Designing a minibinder against a Limosilactobacillus amino acid biosynthesis protein

The target was an amino acid biosynthesis protein from Limosilactobacillus, possibly a single domain of it. Its site combined a helical patch, neighbouring strands and a loop.

Target sequence: MIIHTLGPAETDSYQAAVTYIRKQHLDAQIKLHPSFEDIYQHLDQLTDNYLIVPAAFKNQQGDSWGDLHYRYIKQLQLVDSLVTNLASLVLLQRTDTSSCVAYTHAATQELLLESVNEKVTIVTVPSKYEAYQRFIDGGRFTLTSKKFVRLTSKIQIKEEYTAKMLWGIYRIRGGIRDEKIAAS

The starting minibinder, 71 residues long: HMTLRERAYEEFVDALDYLHNRGYTVPAEIVEAFMIAMEMDEEAMAVAFSAIMDALREIASDNPEFLRRFQ

Folding the sequences together gives this model.
Amino acid sequence: MIIHTLGPAETDSYQAAVTYIRKQHLDAQIKLHPSFEDIYQHLDQLTDNYLIVPAAFKNQQGDSWGDLHYRYIKQLQLVDSLVTNLASLVLLQRTDTSSCVAYTHAATQELLLESVNEKVTIVTVPSKYEAYQRFIDGGRFTLTSKKFVRLTSKIQIKEEYTAKMLWGIYRIRGGIRDEKIAAS
Amino acid sequence: HMTLRERAYEEFVDALDYLHNRGYTVPAEIVEAFMIAMEMDEEAMAVAFSAIMDALREIASDNPEFLRRFQ
Repeated sequence: MIIHTLGPAETDSYQAAVTYIRKQHLDAQIKLHPSFEDIYQHLDQLTDNYLIVPAAFKNQQGDSWGDLHYRYIKQLQLVDSLVTNLASLVLLQRTDTSSCVAYTHAATQELLLESVNEKVTIVTVPSKYEAYQRFIDGGRFTLTSKKFVRLTSKIQIKEEYTAKMLWGIYRIRGGIRDEKIAAS
Repeated sequence: HMTLRERAYEEFVDALDYLHNRGYTVPAEIVEAFMIAMEMDEEAMAVAFSAIMDALREIASDNPEFLRRFQ
């Protein structure tokens, strides 16, 4: 049994596959891909394998999980689901700075503002990793992934937040494909 | 402030997680119906979501805590 999902091994997708194998007591291998699009474009070569994909999936074209579910309905059968806790988000504070700057992804800036009890200047950044790096370089607060954090005596975890993710487990069916579908 | 669609997603995920952790089997067809509902316009989605949550309550009809929490 081979389960396909997004790599590398640090991803929530890999952890979801590991969790699913453990919970279902499967004898399975995990194959990691550079993108979900790579999996979808090669479904005809993956017959009788499995796919794990998040409900929050969105590609660069704006396709949702539902869009791809219907696009590939002849090649994919939803057979199971899984809920996992994503890697925790943490609010960090530096104790050794006079800075008032807080770094966060735009999507979590309201959460940061609700969680701090002092005035801060928000600087939005394109990723949780960049939020952490900028915070280390000279910030007062950040809201970032716990997996990036290296604590020191000067850095405190002020809050920790968890979120749940829904995953679909698909069986990849043998089916009729033509070159036009594969090129889409 | 969350939209109606965002609230439906969070409620469904919480309910599904609850059931999985208590050993219930949730048919994939219910998860598929939820996915379809998330692609509908808001009025149709609300109707479909209500039916989907009714299906989950039927699966957990022996669990008063679930029925109270996911009304």

All structures and binding effects described here came from computational models, and none should be taken as an experimental result.

At the start, the binder's first helix lay against target S81, V83, K164 and L166. Its second helix ran from target L78 and V79 across to W65, G66, H69 and Y70. Each design below changed the binder and was compared with the current lead, initially this starting sequence.

Design 1. F12Y with E39S brought a large predicted loss and was dropped. Binder Y12 still rested against target L166, as the phenylalanine had. E39 had hydrogen-bonded to target S64 and touched G66, whereas the short serine scarcely reached either. Binder H20 also lost contact with target S81. Lost reach or the added hydroxyl at 12 may have been responsible, but the two changes could not be separated.

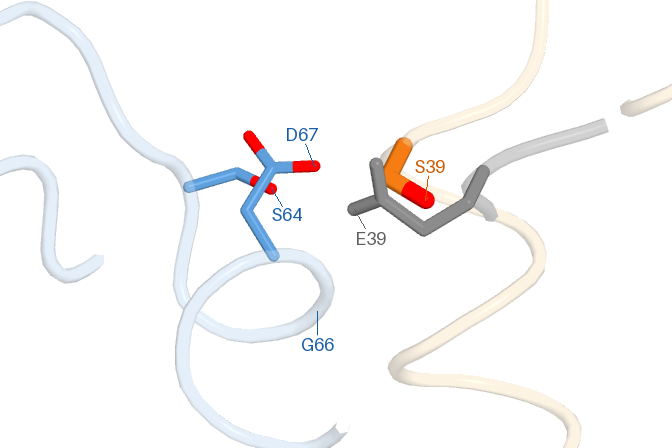
E39S beside target S64, G66 and D67, with the old side chain in gray, the new one in orange and target residues in blue. Here and below, any dashes link polar atoms that lie close in one sampled model; the text goes by what most predictions agree on, which may be fewer bonds.

Design 2. R7K with E39M outperformed the starting sequence in silico and became the current lead. Neither residue at binder position 7 engaged the target consistently. Methionine at 39 gave up the hydrogen bond to target S64, kept G66 and reached Y70. It also removed a negative charge from beside target D67. Position 39 looked the likelier source of the gain, although this design alone could not establish that.

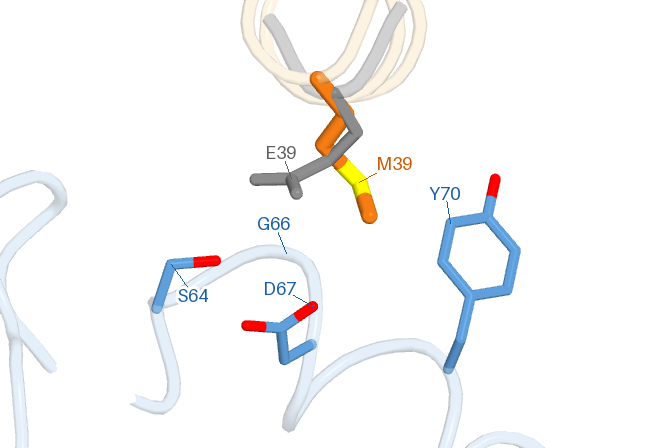
E39M with target S64, G66, D67 and Y70.

Design 3. I36K gave a predicted gain and joined R7K and E39M in the current lead. Like the isoleucine, the lysine lay against target Y70, and elsewhere binder Y9 picked up target A55. Lysine can lay its hydrocarbon stem along an aromatic ring while leaving its charge in water, which may have suited this spot, though the contacts did not settle the reason.

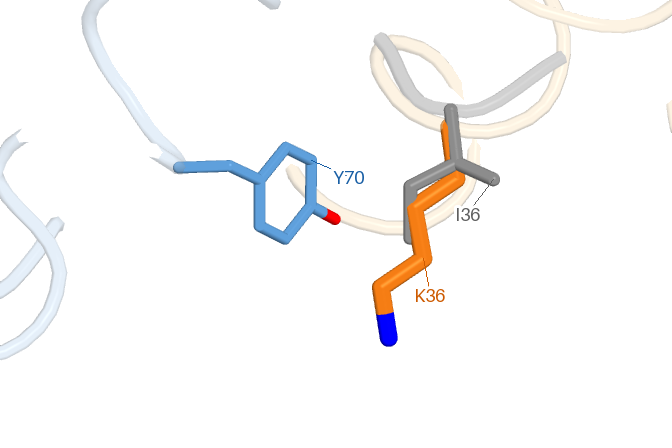
I36K next to target Y70.

Design 4. M39Y underperformed in silico, so methionine stayed. The tyrosine hydrogen-bonded to target S64 and the backbone of G66, but lacked methionine's contact with Y70. The new polar bonds apparently did not make up for the fit of a flexible, nonpolar chain.

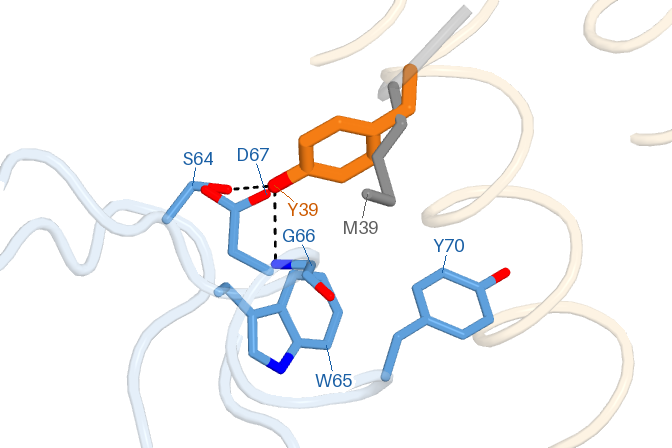
M39Y among target S64, W65, G66, D67 and Y70.

Design 5. M35S produced a large predicted loss and was discarded. Binder M35 had spanned target W65, G66 and H69, while serine retained only W65. Binder A28 also lost target L78, and new contacts from the first helix to target A55 and F57 did not compensate. Shrinking the side chain probably left a gap in a central hydrophobic contact.

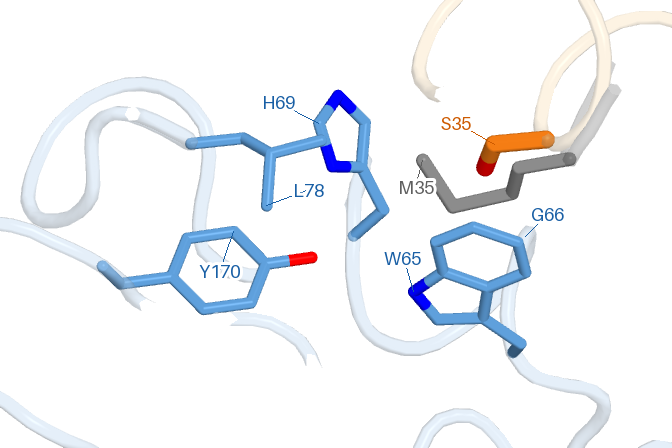
M35S with target W65, G66, H69, L78 and Y170.

Design 6. A28V performed about as well as the current lead in silico and was not kept. Valine preserved alanine's contacts with target L78 and V79 and extended to D80, while binder Y9 and K36 lost target A55 and Y70, respectively. There seemed to be room for a slightly larger side chain, but no net reward.

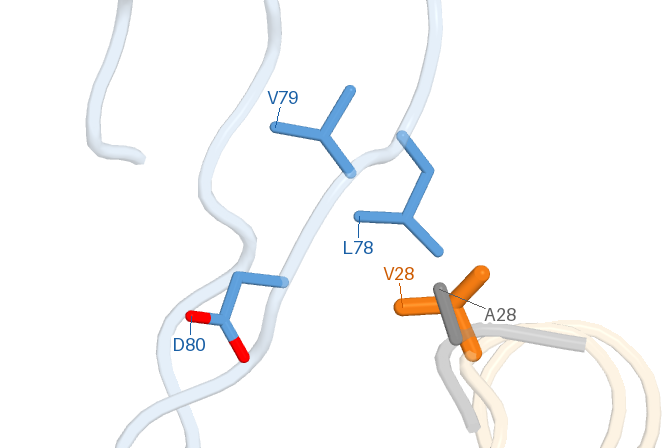
A28V against target L78, V79 and D80.

Design 7. D17A with A28V left the prediction essentially unchanged, and the current lead stood. Binder A17 still touched target V83 and K164 but could not form aspartate's salt bridge to K164, and V28 again reached D80. Since A28V alone had been neutral, that bridge appeared dispensable, perhaps because binder D14 also paired with K164.

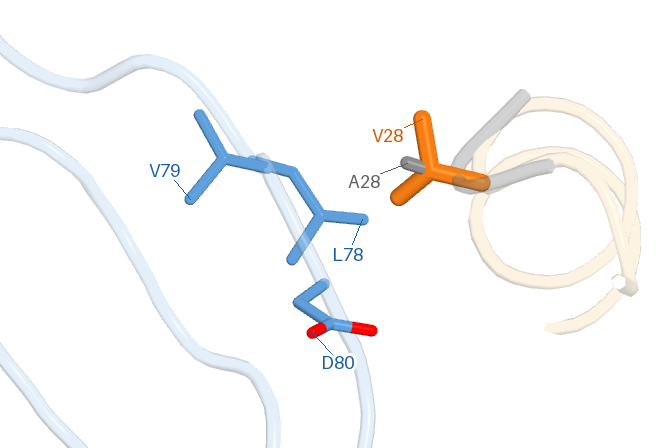
A28V, as modelled alongside D17A, with target L78, V79 and D80.

Design 8. H20K with A28V also drew level in silico and was set aside. In the current lead, binder H20 only grazed the target. Lysine formed a salt bridge with target D80 and hydrogen bonds with S81, while V28 sat as before and binder V31 lost target L78. Exposed polar contacts compete with water, which may explain why these earned nothing overall.

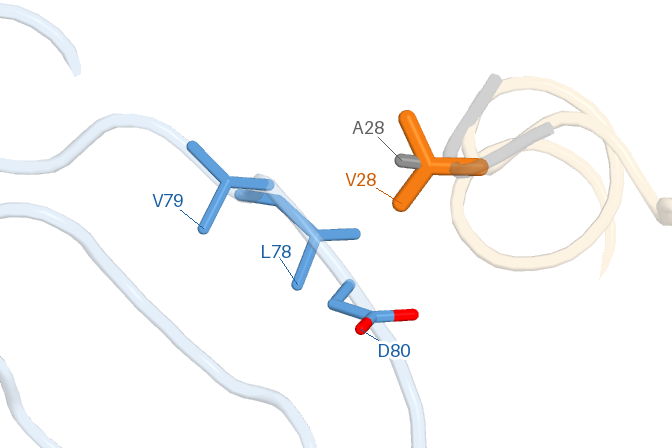
A28V, as modelled alongside H20K, with target L78, V79 and D80.

Design 9. D17E brought neither a predicted gain nor a loss, so aspartate remained. The longer glutamate kept both the contact with target V83 and the salt bridge to K164, suggesting that exact length mattered little here.

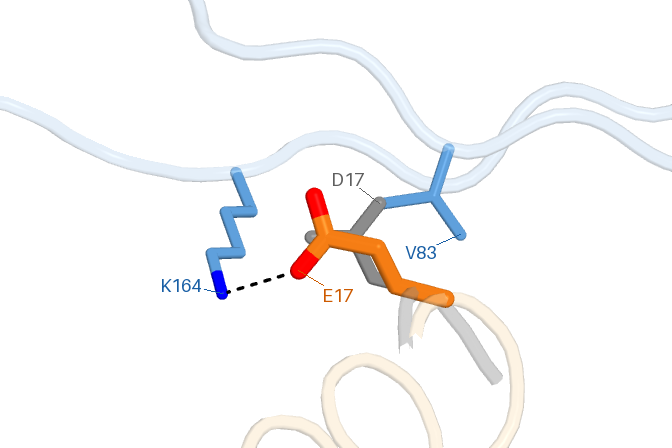
D17E beside target V83 and K164.

Design 10. E42D made no appreciable difference in silico and was not adopted. This position in the binder's third helix had no lasting target contact with either acid. Binder Y9 lost target A55, as it had in other neutral designs, so that contact seemed of little weight.

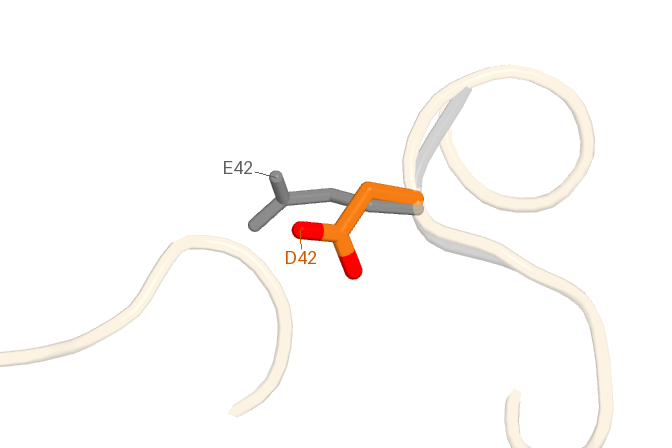
E42D, with no target residue near enough to be drawn.

Design 11. A28V with E32L roughly matched the current lead in silico without replacing it. Binder V28 stayed against target L78 and V79. At 32, glutamate's hydrogen bond and packing with target H69 gave way to a leucine contact with L78, apparently an even trade of a polar interaction for a nonpolar one.

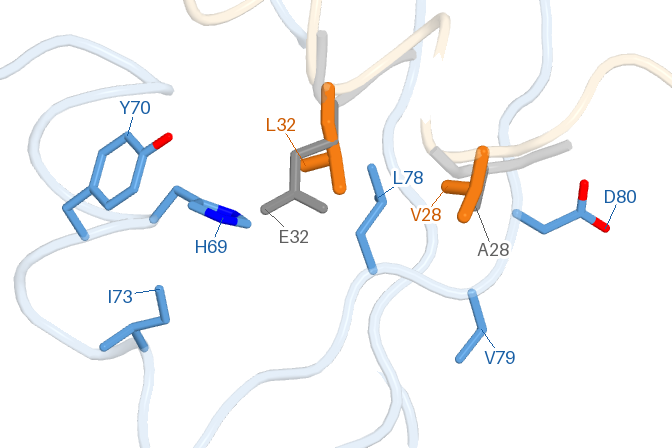
A28V and E32L with target H69, Y70, I73, L78, V79 and D80.

Design 12. L16I with M39F led to a predicted loss, and neither was carried forward. Binder I16 touched target V83 just as leucine had, while F39 kept G66 but missed Y70. The resemblance to M39Y pointed to the aromatic ring at 39, although a cost from L16I could not be excluded.

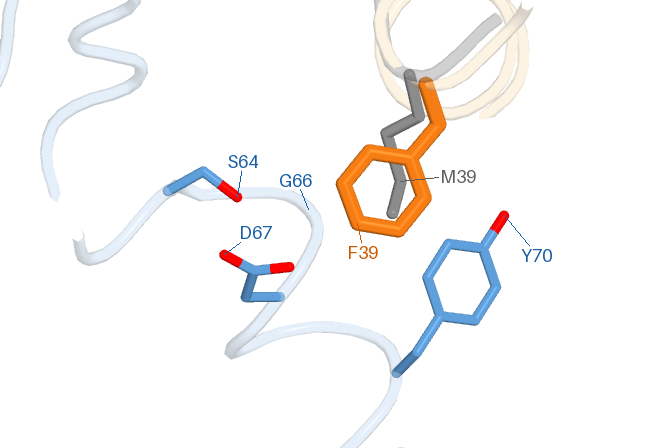
M39F near target S64, G66, D67 and Y70.

Design 13. M39E, a return to the original residue, underperformed in silico and was rejected. Glutamate regained the hydrogen bond to target S64, but lost Y70 and again placed a negative charge near D67. This isolated reversal supported crediting methionine for the gain in design 2.

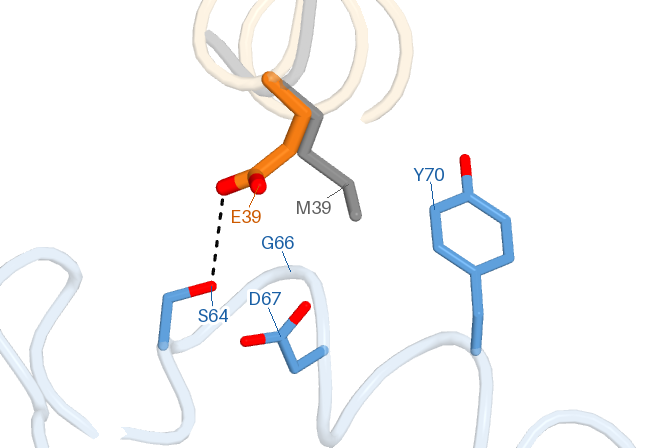
M39E with target S64, G66, D67 and Y70.

Design 14. K36R was on a par with the current lead in silico, and lysine was retained. Arginine lay against target Y70 too, consistent with either long, positively charged side chain suiting the position.

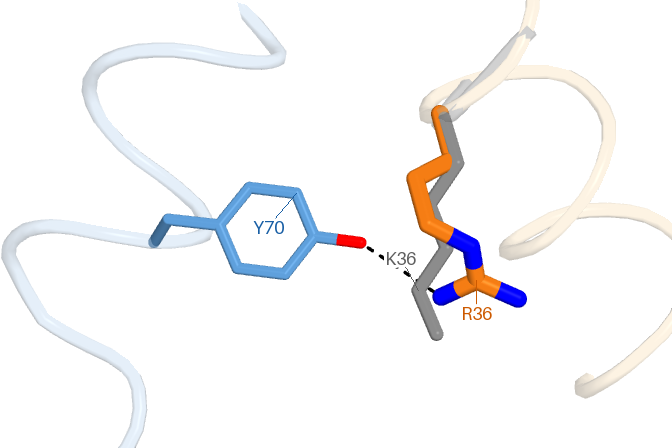
K36R next to target Y70.

Design 15. V13Y with A28G caused a large predicted loss and was abandoned. Binder V13 had nestled against target V83 and K164, and A28 against L78 and V79, but the new complex could not be modelled reliably enough to compare contacts. Tyrosine may have crowded the strands, or glycine may have loosened the helix and its packing.

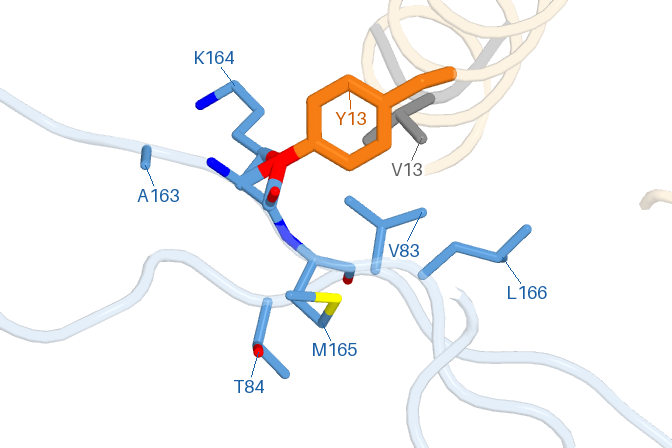
V13Y with target V83, T84, A163, K164, M165 and L166.

The best overall was design 3, carrying R7K, I36K and E39M. It far outperformed the starting sequence in silico, and its interface was predicted with confidence.

Final sequence: HMTLREKAYEEFVDALDYLHNRGYTVPAEIVEAFMKAMMMDEEAMAVAFSAIMDALREIASDNPEFLRRFQ

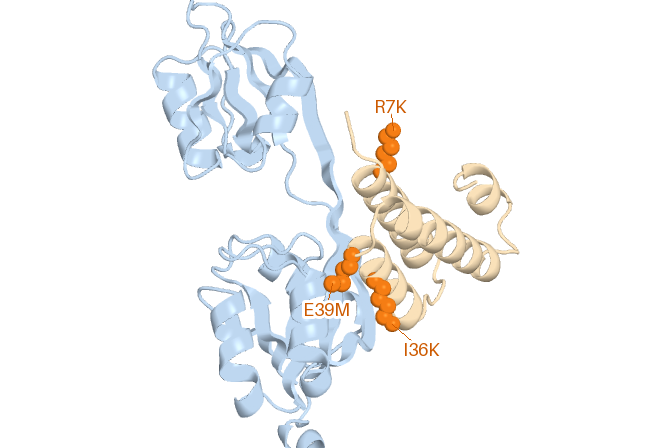
The final complex, with the target in pale blue, the binder in pale orange and side chains that differ from the start as orange spheres.

For this target, the predictions favored a binder whose second helix covered the helical patch with long, flexible side chains: methionine at 35 against target W65, G66 and H69, methionine at 39 against G66 and Y70, and lysine or arginine at 36 along Y70. On the strands, they supported alanine or valine at binder position 28 against target L78 and V79. Binder F12, V13 and L16 supplied nonpolar contacts with target L166 and V83, though none was tested alone. Binder positions 17, 20 and 32 were tolerant, and extra polar bonds brought no evident predicted benefit. The models argued against serine at 35, an acidic or aromatic residue at 39, and the pairings of F12Y with E39S and V13Y with A28G.